An exposed stretch of loop beside a strand edge poses a mixed chemical problem. A binder must cover nonpolar side chains, accommodate nearby charges, and compensate backbone groups for the water it displaces. The target here, 8-oxo-dGTP diphosphatase from Actinomycetes, presented such a site to a minibinder of 67 residues.

Target sequence: MAVPAEPFRVAAAVYGILQDRGRVLLIRRSATGYRDGQLSLPAGHLDGGEDAVTGLVRELREELGIEADPQRCRLALLMHSAPEHPGDREYFHLFFAVERWSGEPFIAEPGKCSELCWVEASALPSDLADYVAEGLAAIARGDSLSLRGW

Starting binder sequence: PELIWKSPDGGVRIFRRDDGTYAVQYRVPPDRLVYKAVVGLTYEEAKKLAEELVPENDRARAELAAQ

Folding the sequences together gives this model.
Amino acid sequence: MAVPAEPFRVAAAVYGILQDRGRVLLIRRSATGYRDGQLSLPAGHLDGGEDAVTGLVRELREELGIEADPQRCRLALLMHSAPEHPGDREYFHLFFAVERWSGEPFIAEPGKCSELCWVEASALPSDLADYVAEGLAAIARGDSLSLRGW
Amino acid sequence: PELIWKSPDGGVRIFRRDDGTYAVQYRVPPDRLVYKAVVGLTYEEAKKLAEELVPENDRARAELAAQ
């Protein structure tokens, strides 16, 4: 009896799109606090053993100190990304519209986030991570799927 | 994390973190919605820093000092 090959694995990350009065919440990435940081959406990997919305709510709590309403997280886009470099993983980037939360957003992980910004959704900054900007643009066009780097 | 205090315009905020330290989050510049934080503070350090960041205003300073 042959042992089945292990299925191919894809990494999954969840992204929270929080909007308030025409502004979207961005954070500035900071691994060490002294290198080029890009702006991005609050986001994190799924840990396994949790559904995607549970993972999103957990990441928003960890990064921003807020409690997102799990009944008001709507999947807006799945982006399937090819590996950026040899040896990197393929990714499913799951962009959620987070339509309701409680609490004041706060830099809860300062080793990973140097700034928290509310920016106009109609005028996204030039230092926003390019795949995030691409994802937001795809959502604005009404797309539900984005294939990047294939 | 728990919001302990915020200035009247919301531009300076003190949070108590889950590890028992305090953080001050503040606008830079004050007239924009861009925030930075200083973390790893004692409560007294957080109060002092927040006082220095709040625009000069006797009421706001008095409110912070009374906490």
């Amino acid at each position: 009896m042959a042992v089945p090959a292990e299925p191919f694995r894809v990494a999954a990350a969840v992204y929270g799109i929080l909007q308030d009065r025409g502004r979207v919440l961005l954070i500035r990435r900071s691994a060490t606090g002294y290198r080029d940081g890009q702006l991005s959406l609050p986001a994190g990997h799924l840990d396994g053993g949790e559904d995607a919305v549970t993972g999103l709510v957990r990441e928003l709590r960890e990064e921003l100190g807020i409690e997102a309403d799990p009944q008001r997280c709507r999947l807006a886009l799945l982006m399937h990304s090819a590996p950026e470099h040899p040896g990197d993983r393929e990714y499913f980037h799951l962009f959620f519209a987070v339509e309701r939360w409680s609490g004041e957003p706060f830099i809860a992980e300062p080793g990973k986030c140097s700034e928290l910004c509310w920016v106009e959704a109609s005028a996204l900054p030039s230092d926003l991570a390019d795949y995030v900007a691409e994802g937001l643009a795809a959502i604005a066009r009404g797309d539900s799927l984005s294939l990047r780097g294939w | 994390p728990e919001l302990i205090w915020k200035s009247p315009d919301g531009g300076v905020r003190i949070f108590r973190r889950d590890d028992g330290t305090y953080a001050v989050q503040y606008r830079v510049p004050p007239d924009r919605l861009v925030y930075k934080a200083v973390v790893g503070l004692t409560y007294e350090e957080a109060k002092k820093l927040a006082e220095e960041l709040v625009p000069e205003n006797d009421r706001a300073r008095a409110e912070l000092a009374a906490q």

All structures and binding outcomes below were predicted by a computer model, and none was measured.

## Design 1: Val34Asn

The starting binder served as the first lead. Its loop residue Val34, which rested against the target's Glu115 and Cys117, was replaced with asparagine.

The replacement was predicted to be advantageous and was kept. Asn34 left Glu115, stayed against Cys117 and hydrogen-bonded to the backbone of target Trp118. That bond plausibly helped, although the whole binder also shifted: its Phe15 and Ala23 reached target Pro110, and its Arg13 traded a salt bridge with target Glu104 for contact with Phe106.

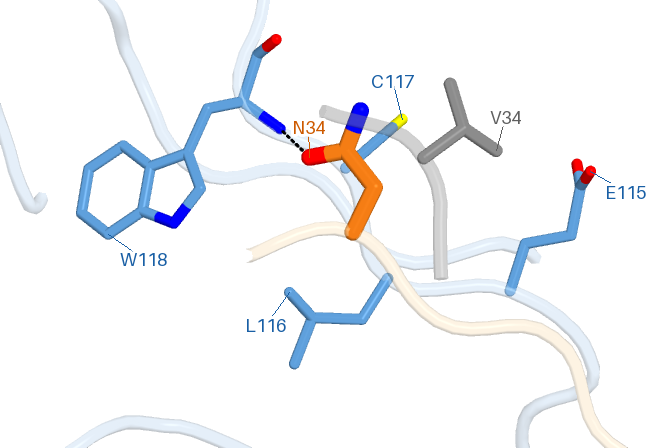
Val34Asn, with the old side chain in gray, the new one in orange, and target Glu115, Leu116, Cys117 and Trp118 in blue. Here and below, any dashes link polar atoms that lie close in one sampled model; the text follows the consensus of the predictions, so the two can differ.

## Design 2: Arg13Phe

Arg13, on the binder's second strand, lay against target Phe106 and was changed to phenylalanine.

This design underperformed the current lead in silico. Phe13 still met Phe106, while a salt bridge between binder Lys36 and target Glu115 disappeared. Pairing aromatic rings apparently did not make up for removing a positive charge near an acidic stretch of the target.

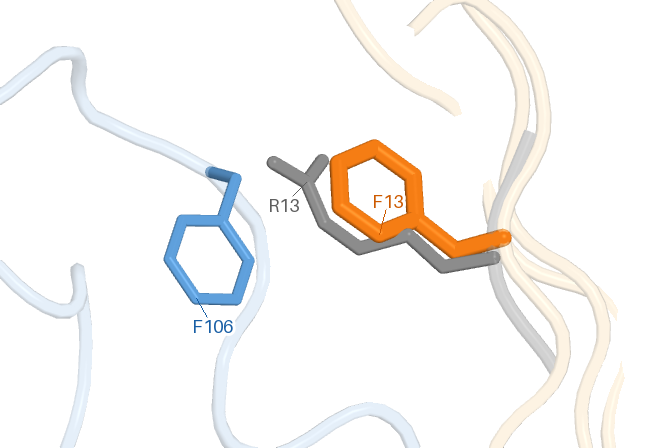
Arg13Phe beside target Phe106.

## Design 3: Arg17Met

Farther along the same strand, methionine replaced Arg17, which only grazed target Gly111 in the current lead.

The result was a better predicted binder and became the current lead. Met17 settled against target Pro110, although binder Lys36 lost its salt bridge to target Glu115. A flexible, nonpolar side chain probably suited the proline ring better than a charged group with no partner.

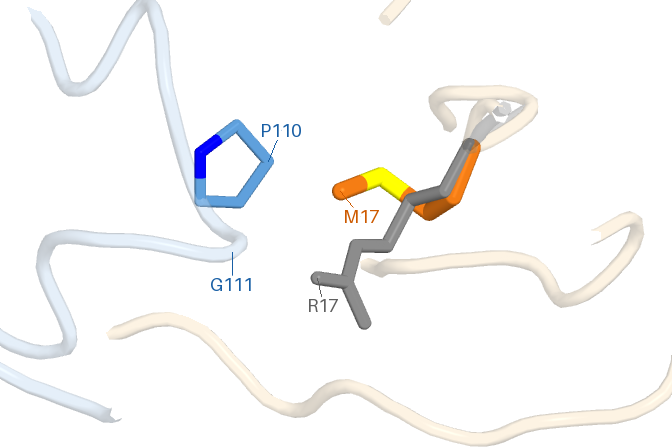
Arg17Met with target Pro110 and Gly111.

## Design 4: Arg13Tyr

Binder Arg13, still in contact with target Phe106, was exchanged for tyrosine.

The exchange was predicted to be damaging. Tyr13 touched the same ring, and its hydroxyl found no new partner. The contacts did not explain the decline, though loss of the positive charge was again a possible cause.

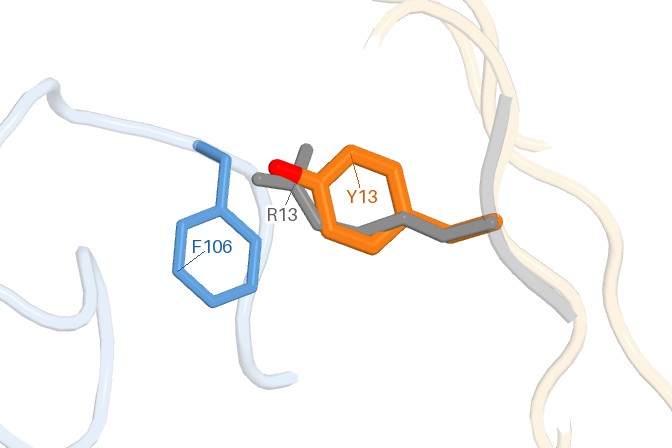
Arg13Tyr next to target Phe106.

## Design 5: Pro1Phe

The binder's first residue, Pro1, brushed the target loop at Ala108, Glu109 and Pro110. Phenylalanine took its place.

This was a far poorer predicted binder than the current lead. Phe1 pressed more fully against those residues, but binder Phe15 and Gln25 both lost contact with target Phe106. The bulky ring may have gained its place at the expense of more useful packing.

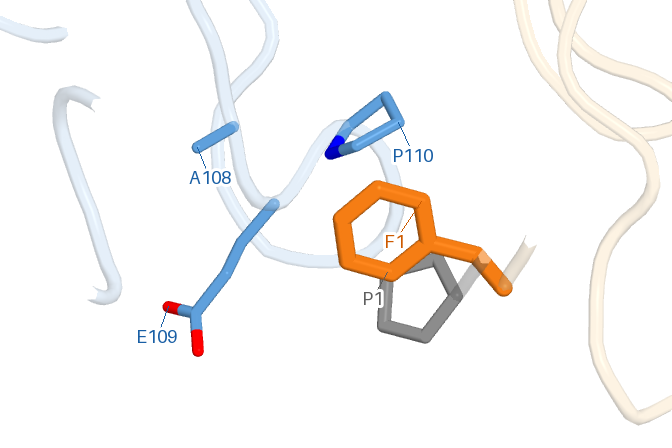
Pro1Phe with target Ala108, Glu109 and Pro110.

## Design 6: Lys36Arg

On the binder's fourth strand, Lys36 lay alongside target Glu115. It was replaced with arginine, preserving the charge.

The design underperformed in silico, even though Arg36 kept the contact and added a salt bridge to Glu115. These contacts left the result unexplained, but exposed salt bridges often contribute little because water already solvates both partners well.

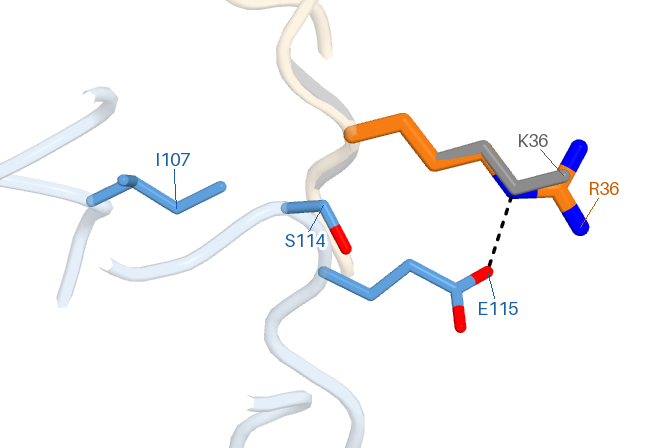
Lys36Arg with target Ile107, Ser114 and Glu115.

## Design 7: Pro1Met

Methionine was placed at the binder's N terminus, where Pro1 skimmed target Ala108, Glu109 and Pro110.

The replacement was predicted to be damaging. Met1 made fuller contact with that loop, while binder Phe15 came away from target Phe106. As with phenylalanine, a larger terminal residue seemed to disturb neighboring packing.

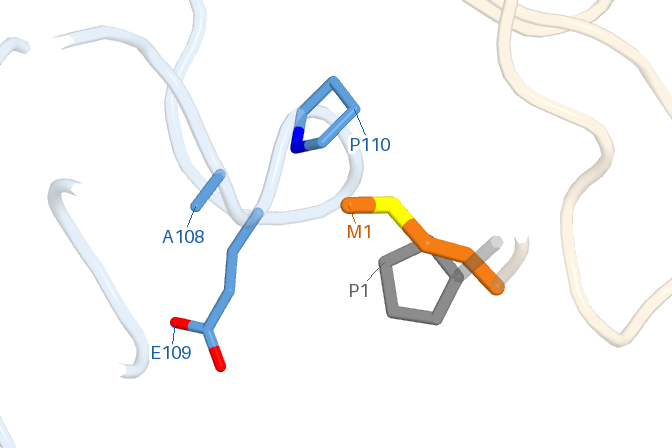
Pro1Met beside target Ala108, Glu109 and Pro110.

## Design 8: Phe15Ile

Phe15, on the binder's second strand, spanned target Phe106 and Pro110. It was changed to isoleucine.

This design underperformed the current lead by a wide margin in silico. It could not be placed reliably on the target, so no new contacts could be assigned. Isoleucine is also hydrophobic, which suggested that the reach and flat face of the ring mattered.

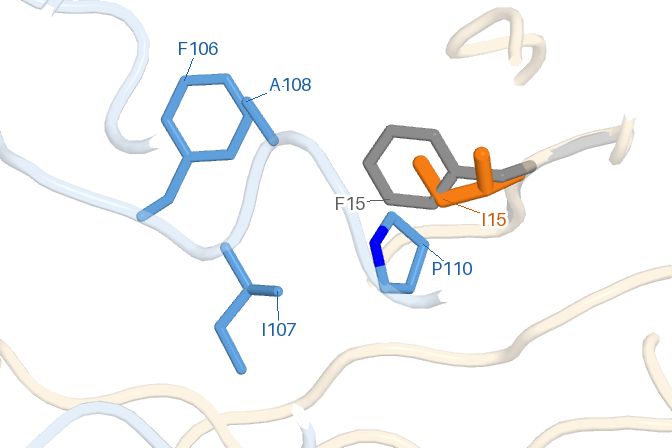
Phe15Ile laid onto the earlier design's pose, with target Phe106, Ile107, Ala108 and Pro110.

## Design 9: Val39Thr

Val39, in a binder loop touching target Pro110, was replaced with threonine, which swaps a methyl group for a hydroxyl.

The replacement was predicted to be tolerated, with no clear gain, and was not carried forward. Thr39 stayed against Pro110, and binder Pro1 also settled onto that ring. The similar branched shape probably sufficed here.

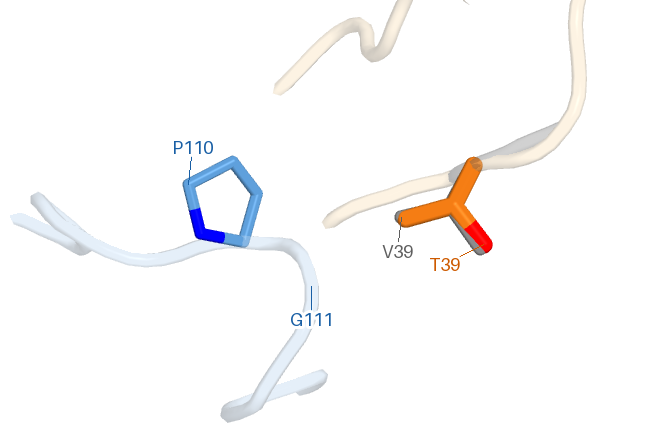
Val39Thr with target Pro110 and Gly111.

## Design 10: Ala23Phe

Ala23, on the binder's third strand, met target Pro110 with its methyl group. It was enlarged to phenylalanine.

The change was predicted to be severely damaging. Phe23 still touched Pro110, but binder Phe15 no longer did. Binder Arg13 also left target Phe106, and binder Arg27 lost a salt bridge with target Glu104. The large ring likely propped the surfaces apart.

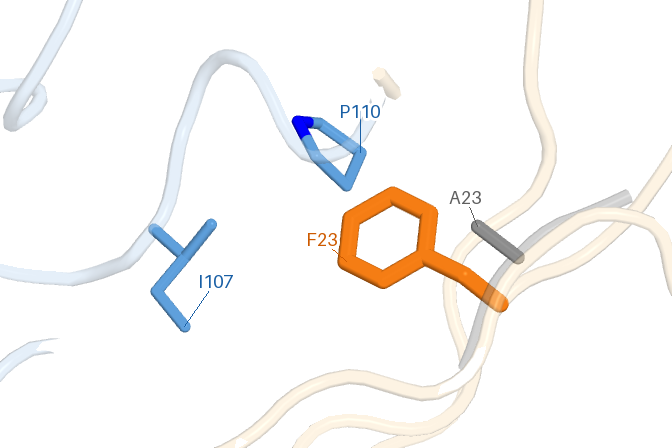
Ala23Phe with target Ile107 and Pro110.

## Design 11: Asn34Trp

Tryptophan replaced the binder's loop residue Asn34, which touched target Cys117 and hydrogen-bonded to the Trp118 backbone.

A much poorer predicted binder resulted. Trp34 covered target Leu39, Glu115 and Cys117 but lacked the hydrogen bond. The binder shifted, regaining some starting contacts while its Phe15 and Ala23 left target Pro110. This supported the idea that asparagine helped set the binder's orientation.

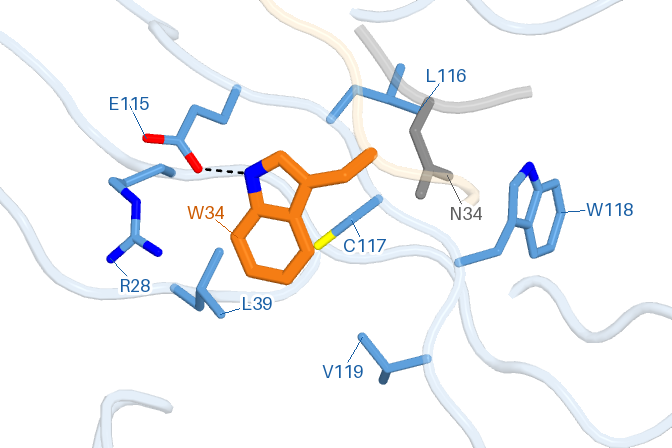
Asn34Trp among target Arg28, Leu39, Glu115, Leu116, Cys117, Trp118 and Val119.

## Design 12: Phe15Val and Leu33Tyr

Two binder residues changed together. Phe15, which reached from its strand to target Phe106 and Pro110, became valine. Leu33, in a loop against target Glu104 and Trp118, became tyrosine.

The pair greatly underperformed in silico and gave no dependable bound arrangement. Neither replacement was isolated, although the Phe15Ile result made loss of the ring a reasonable suspect.

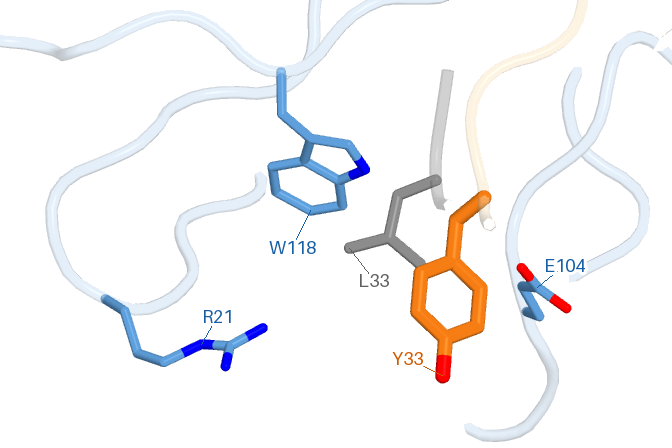
Leu33Tyr laid onto the earlier design's pose, with target Arg21, Glu104 and Trp118.

## Design 13: Gln25Met

Gln25, on the binder's third strand, contacted target Phe106 and Ile107 and hydrogen-bonded to the Ile107 backbone. Methionine was substituted.

This was a poorer predicted binder. Met25 preserved the packing, and binder Ala37 gained contact with Ile107, but the hydrogen bond was gone. Covering that backbone without offering a polar partner probably carried a cost.

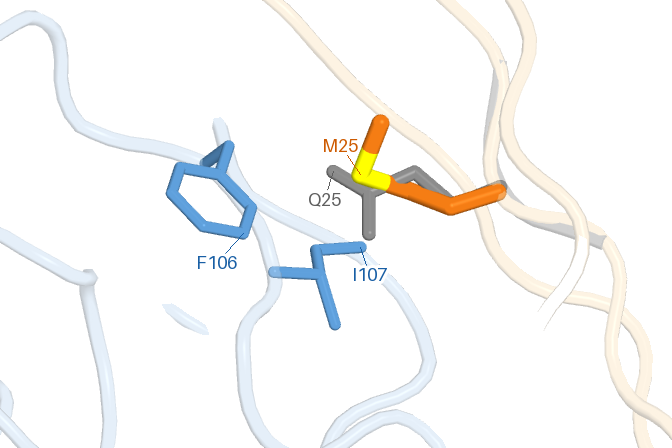
Gln25Met beside target Phe106 and Ile107.

## Design 14: Tyr35Val

Tyr35, on the binder's fourth strand, lay against target Phe106, Ile107 and Leu116 and shared a main-chain hydrogen bond with Leu116. It was shortened to valine.

The replacement was predicted to be damaging. Val35 kept the other interactions but fell short of Phe106. Binder Asp31 lost its salt bridge to target Arg23, and binder Leu33 and Ala37 parted from target Trp118 and Pro110, respectively. Insufficient reach may have loosened the surrounding interface.

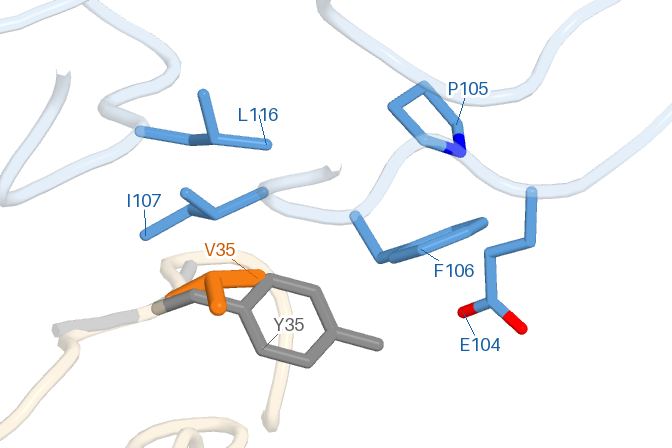
Tyr35Val with target Glu104, Pro105, Phe106, Ile107 and Leu116.

## Design 15: Pro1Trp and Arg13Ala

The binder's terminal Pro1, in slight contact with target Ala108 through Pro110, became tryptophan. Its strand residue Arg13, against target Phe106, became alanine.

Together they were predicted to be highly damaging. Trp1 hydrogen-bonded to the Ala108 backbone, Ala13 had no lasting contact, and binder Phe15 lost Pro110. Earlier replacements at both positions had fared poorly, so either could have contributed.

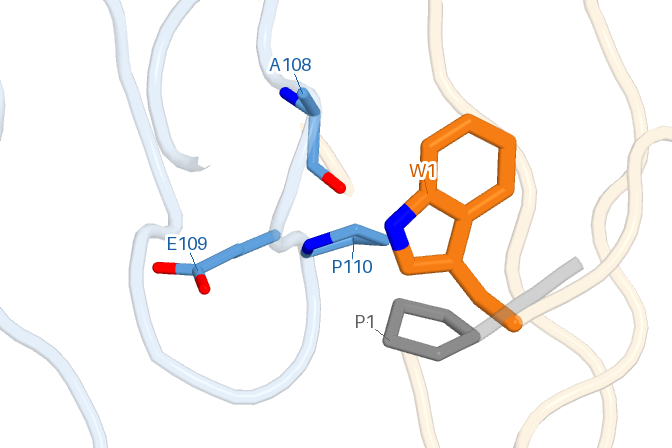
Pro1Trp with target Ala108, Glu109 and Pro110.

## Design 16: Tyr35Gln

Glutamine replaced binder Tyr35, the strand residue that touched target Phe106, Ile107 and Leu116 and paired with the Leu116 backbone.

The design outperformed the current lead in silico and took its place. Gln35 retained those interactions and added hydrogen bonds to the backbone of target Pro105 and Ile107. Its amide, able both to donate and to accept, probably matched this exposed backbone well.

Nearby, binder Gln25 gave up its own bond to Ile107 and its contact with Phe106. Binder Leu33 gained contact with target Arg23 and a main-chain bond to Trp118, while binder Asp31 lost its salt bridge to Arg23.

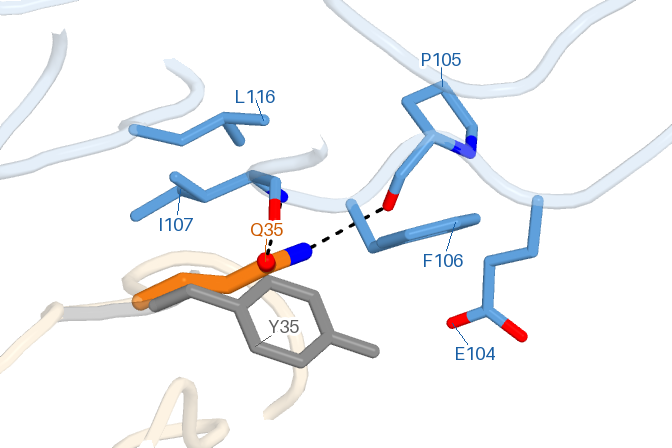
Tyr35Gln with target Glu104, Pro105, Phe106, Ile107 and Leu116.

## Design 17: Gln25Val

In the current lead, Gln25 on the binder's third strand merely leaned on target Ile107. It was changed to valine.

The replacement was predicted to be tolerated, and the lead stayed unchanged. Val25 touched both Ile107 and target Pro110. With binder Gln35 now satisfying the Ile107 backbone, an amide at position 25 had apparently become dispensable.

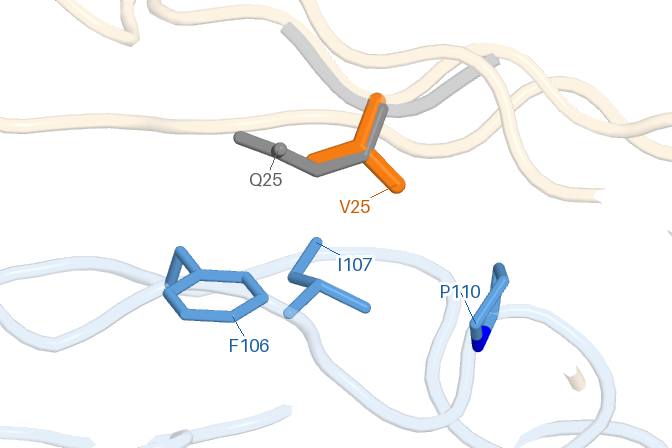
Gln25Val with target Phe106, Ile107 and Pro110.

## Design 18: Gln25Val and Arg32Leu

Binder Gln25, against target Ile107, again became valine. Leucine also replaced Arg32, a binder loop residue in marginal contact with target Glu104 and Trp118.

The combination was a better predicted binder, and both replacements were kept. Val25 met target Ile107 and Pro110, while Leu32 made no persistent target contact. Binder Pro1 settled on Pro110, and binder Asn34 re-engaged target Cys117 and the Trp118 backbone as binder Leu33 lost its bond there.

Since Gln25Val alone was neutral, the gain pointed to Arg32Leu, by itself or together with the valine. Its effect was presumably indirect, perhaps through the shape of its loop.

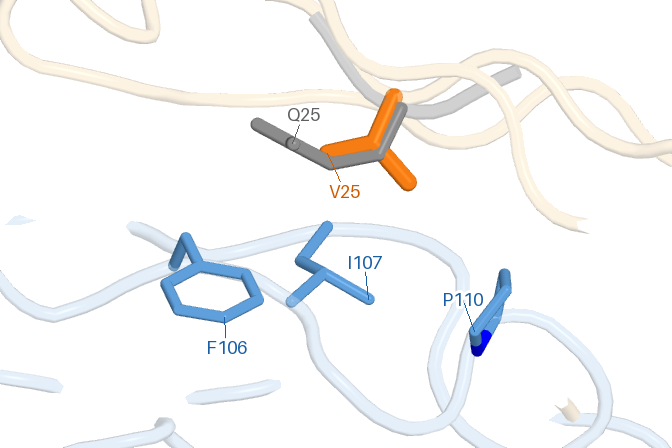
Gln25Val in the paired design, with target Phe106, Ile107 and Pro110.

## Design 19: Arg13Asp

Arg13, on the binder's second strand against target Phe106, was replaced with aspartate, reversing its charge.

This design underperformed in silico. Asp13 scarcely reached Phe106, and binder Pro1 slipped off target Pro110. A short acidic side chain likely offered less packing surface and may have been repelled by target Glu104.

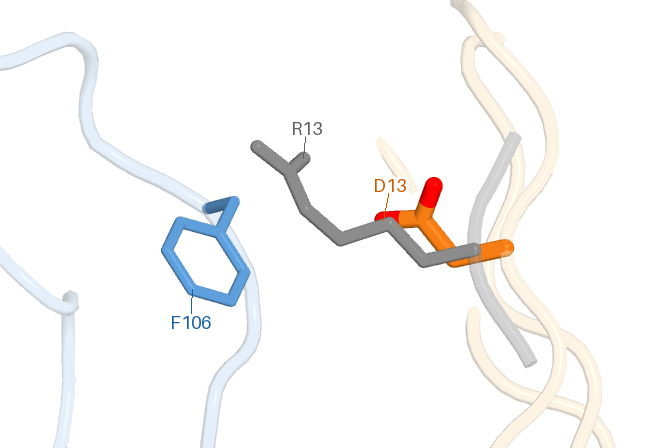
Arg13Asp beside target Phe106.

## What the predictions favor

Design 18 was the best overall and a far better predicted binder than the start. It carried Arg17Met, Gln25Val, Arg32Leu, Val34Asn and Tyr35Gln.

Final binder sequence: PELIWKSPDGGVRIFRMDDGTYAVVYRVPPDLLNQKAVVGLTYEEAKKLAEELVPENDRARAELAAQ

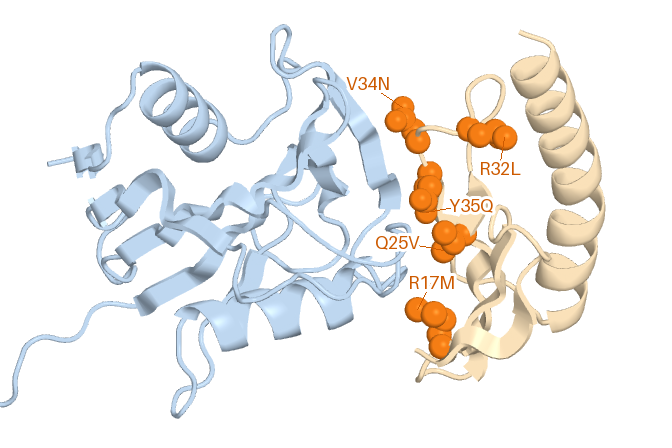
The final complex, with the target in pale blue, the binder in pale orange and the side chains that differ from the start as orange spheres.

The confidently modelled final interface combined nonpolar cover with backbone recognition. Over target Phe106, Ile107 and Pro110, the predictions favored a binder with an aromatic ring at position 15, methionine at 17, a small residue at 23 and a long, positive side chain at 13. Position 39 accepted valine or threonine, and position 25 accepted valine with Gln35 present.

For the target's exposed backbone, they favored amides: binder Asn34 at target Trp118, and binder Gln35 at target Pro105 and Ile107. Main-chain bonds from binder Gln35 and Ala37 to target Leu116 and Ser114 joined the strands, and binder Leu33 covered target Arg23 and Trp118. Leucine at binder position 32 was favored alongside Val25, despite having no steady target contact.

The predictions argued against bulky residues at binder positions 1, 23 and 34, smaller branched residues at 15 and 35, aromatic or acidic residues at 13, and arginine at 36. They also disfavored leaving the target's Ile107 backbone without a hydrogen-bond partner, or adding contacts at the cost of binder Phe15's hold on target Phe106 and Pro110.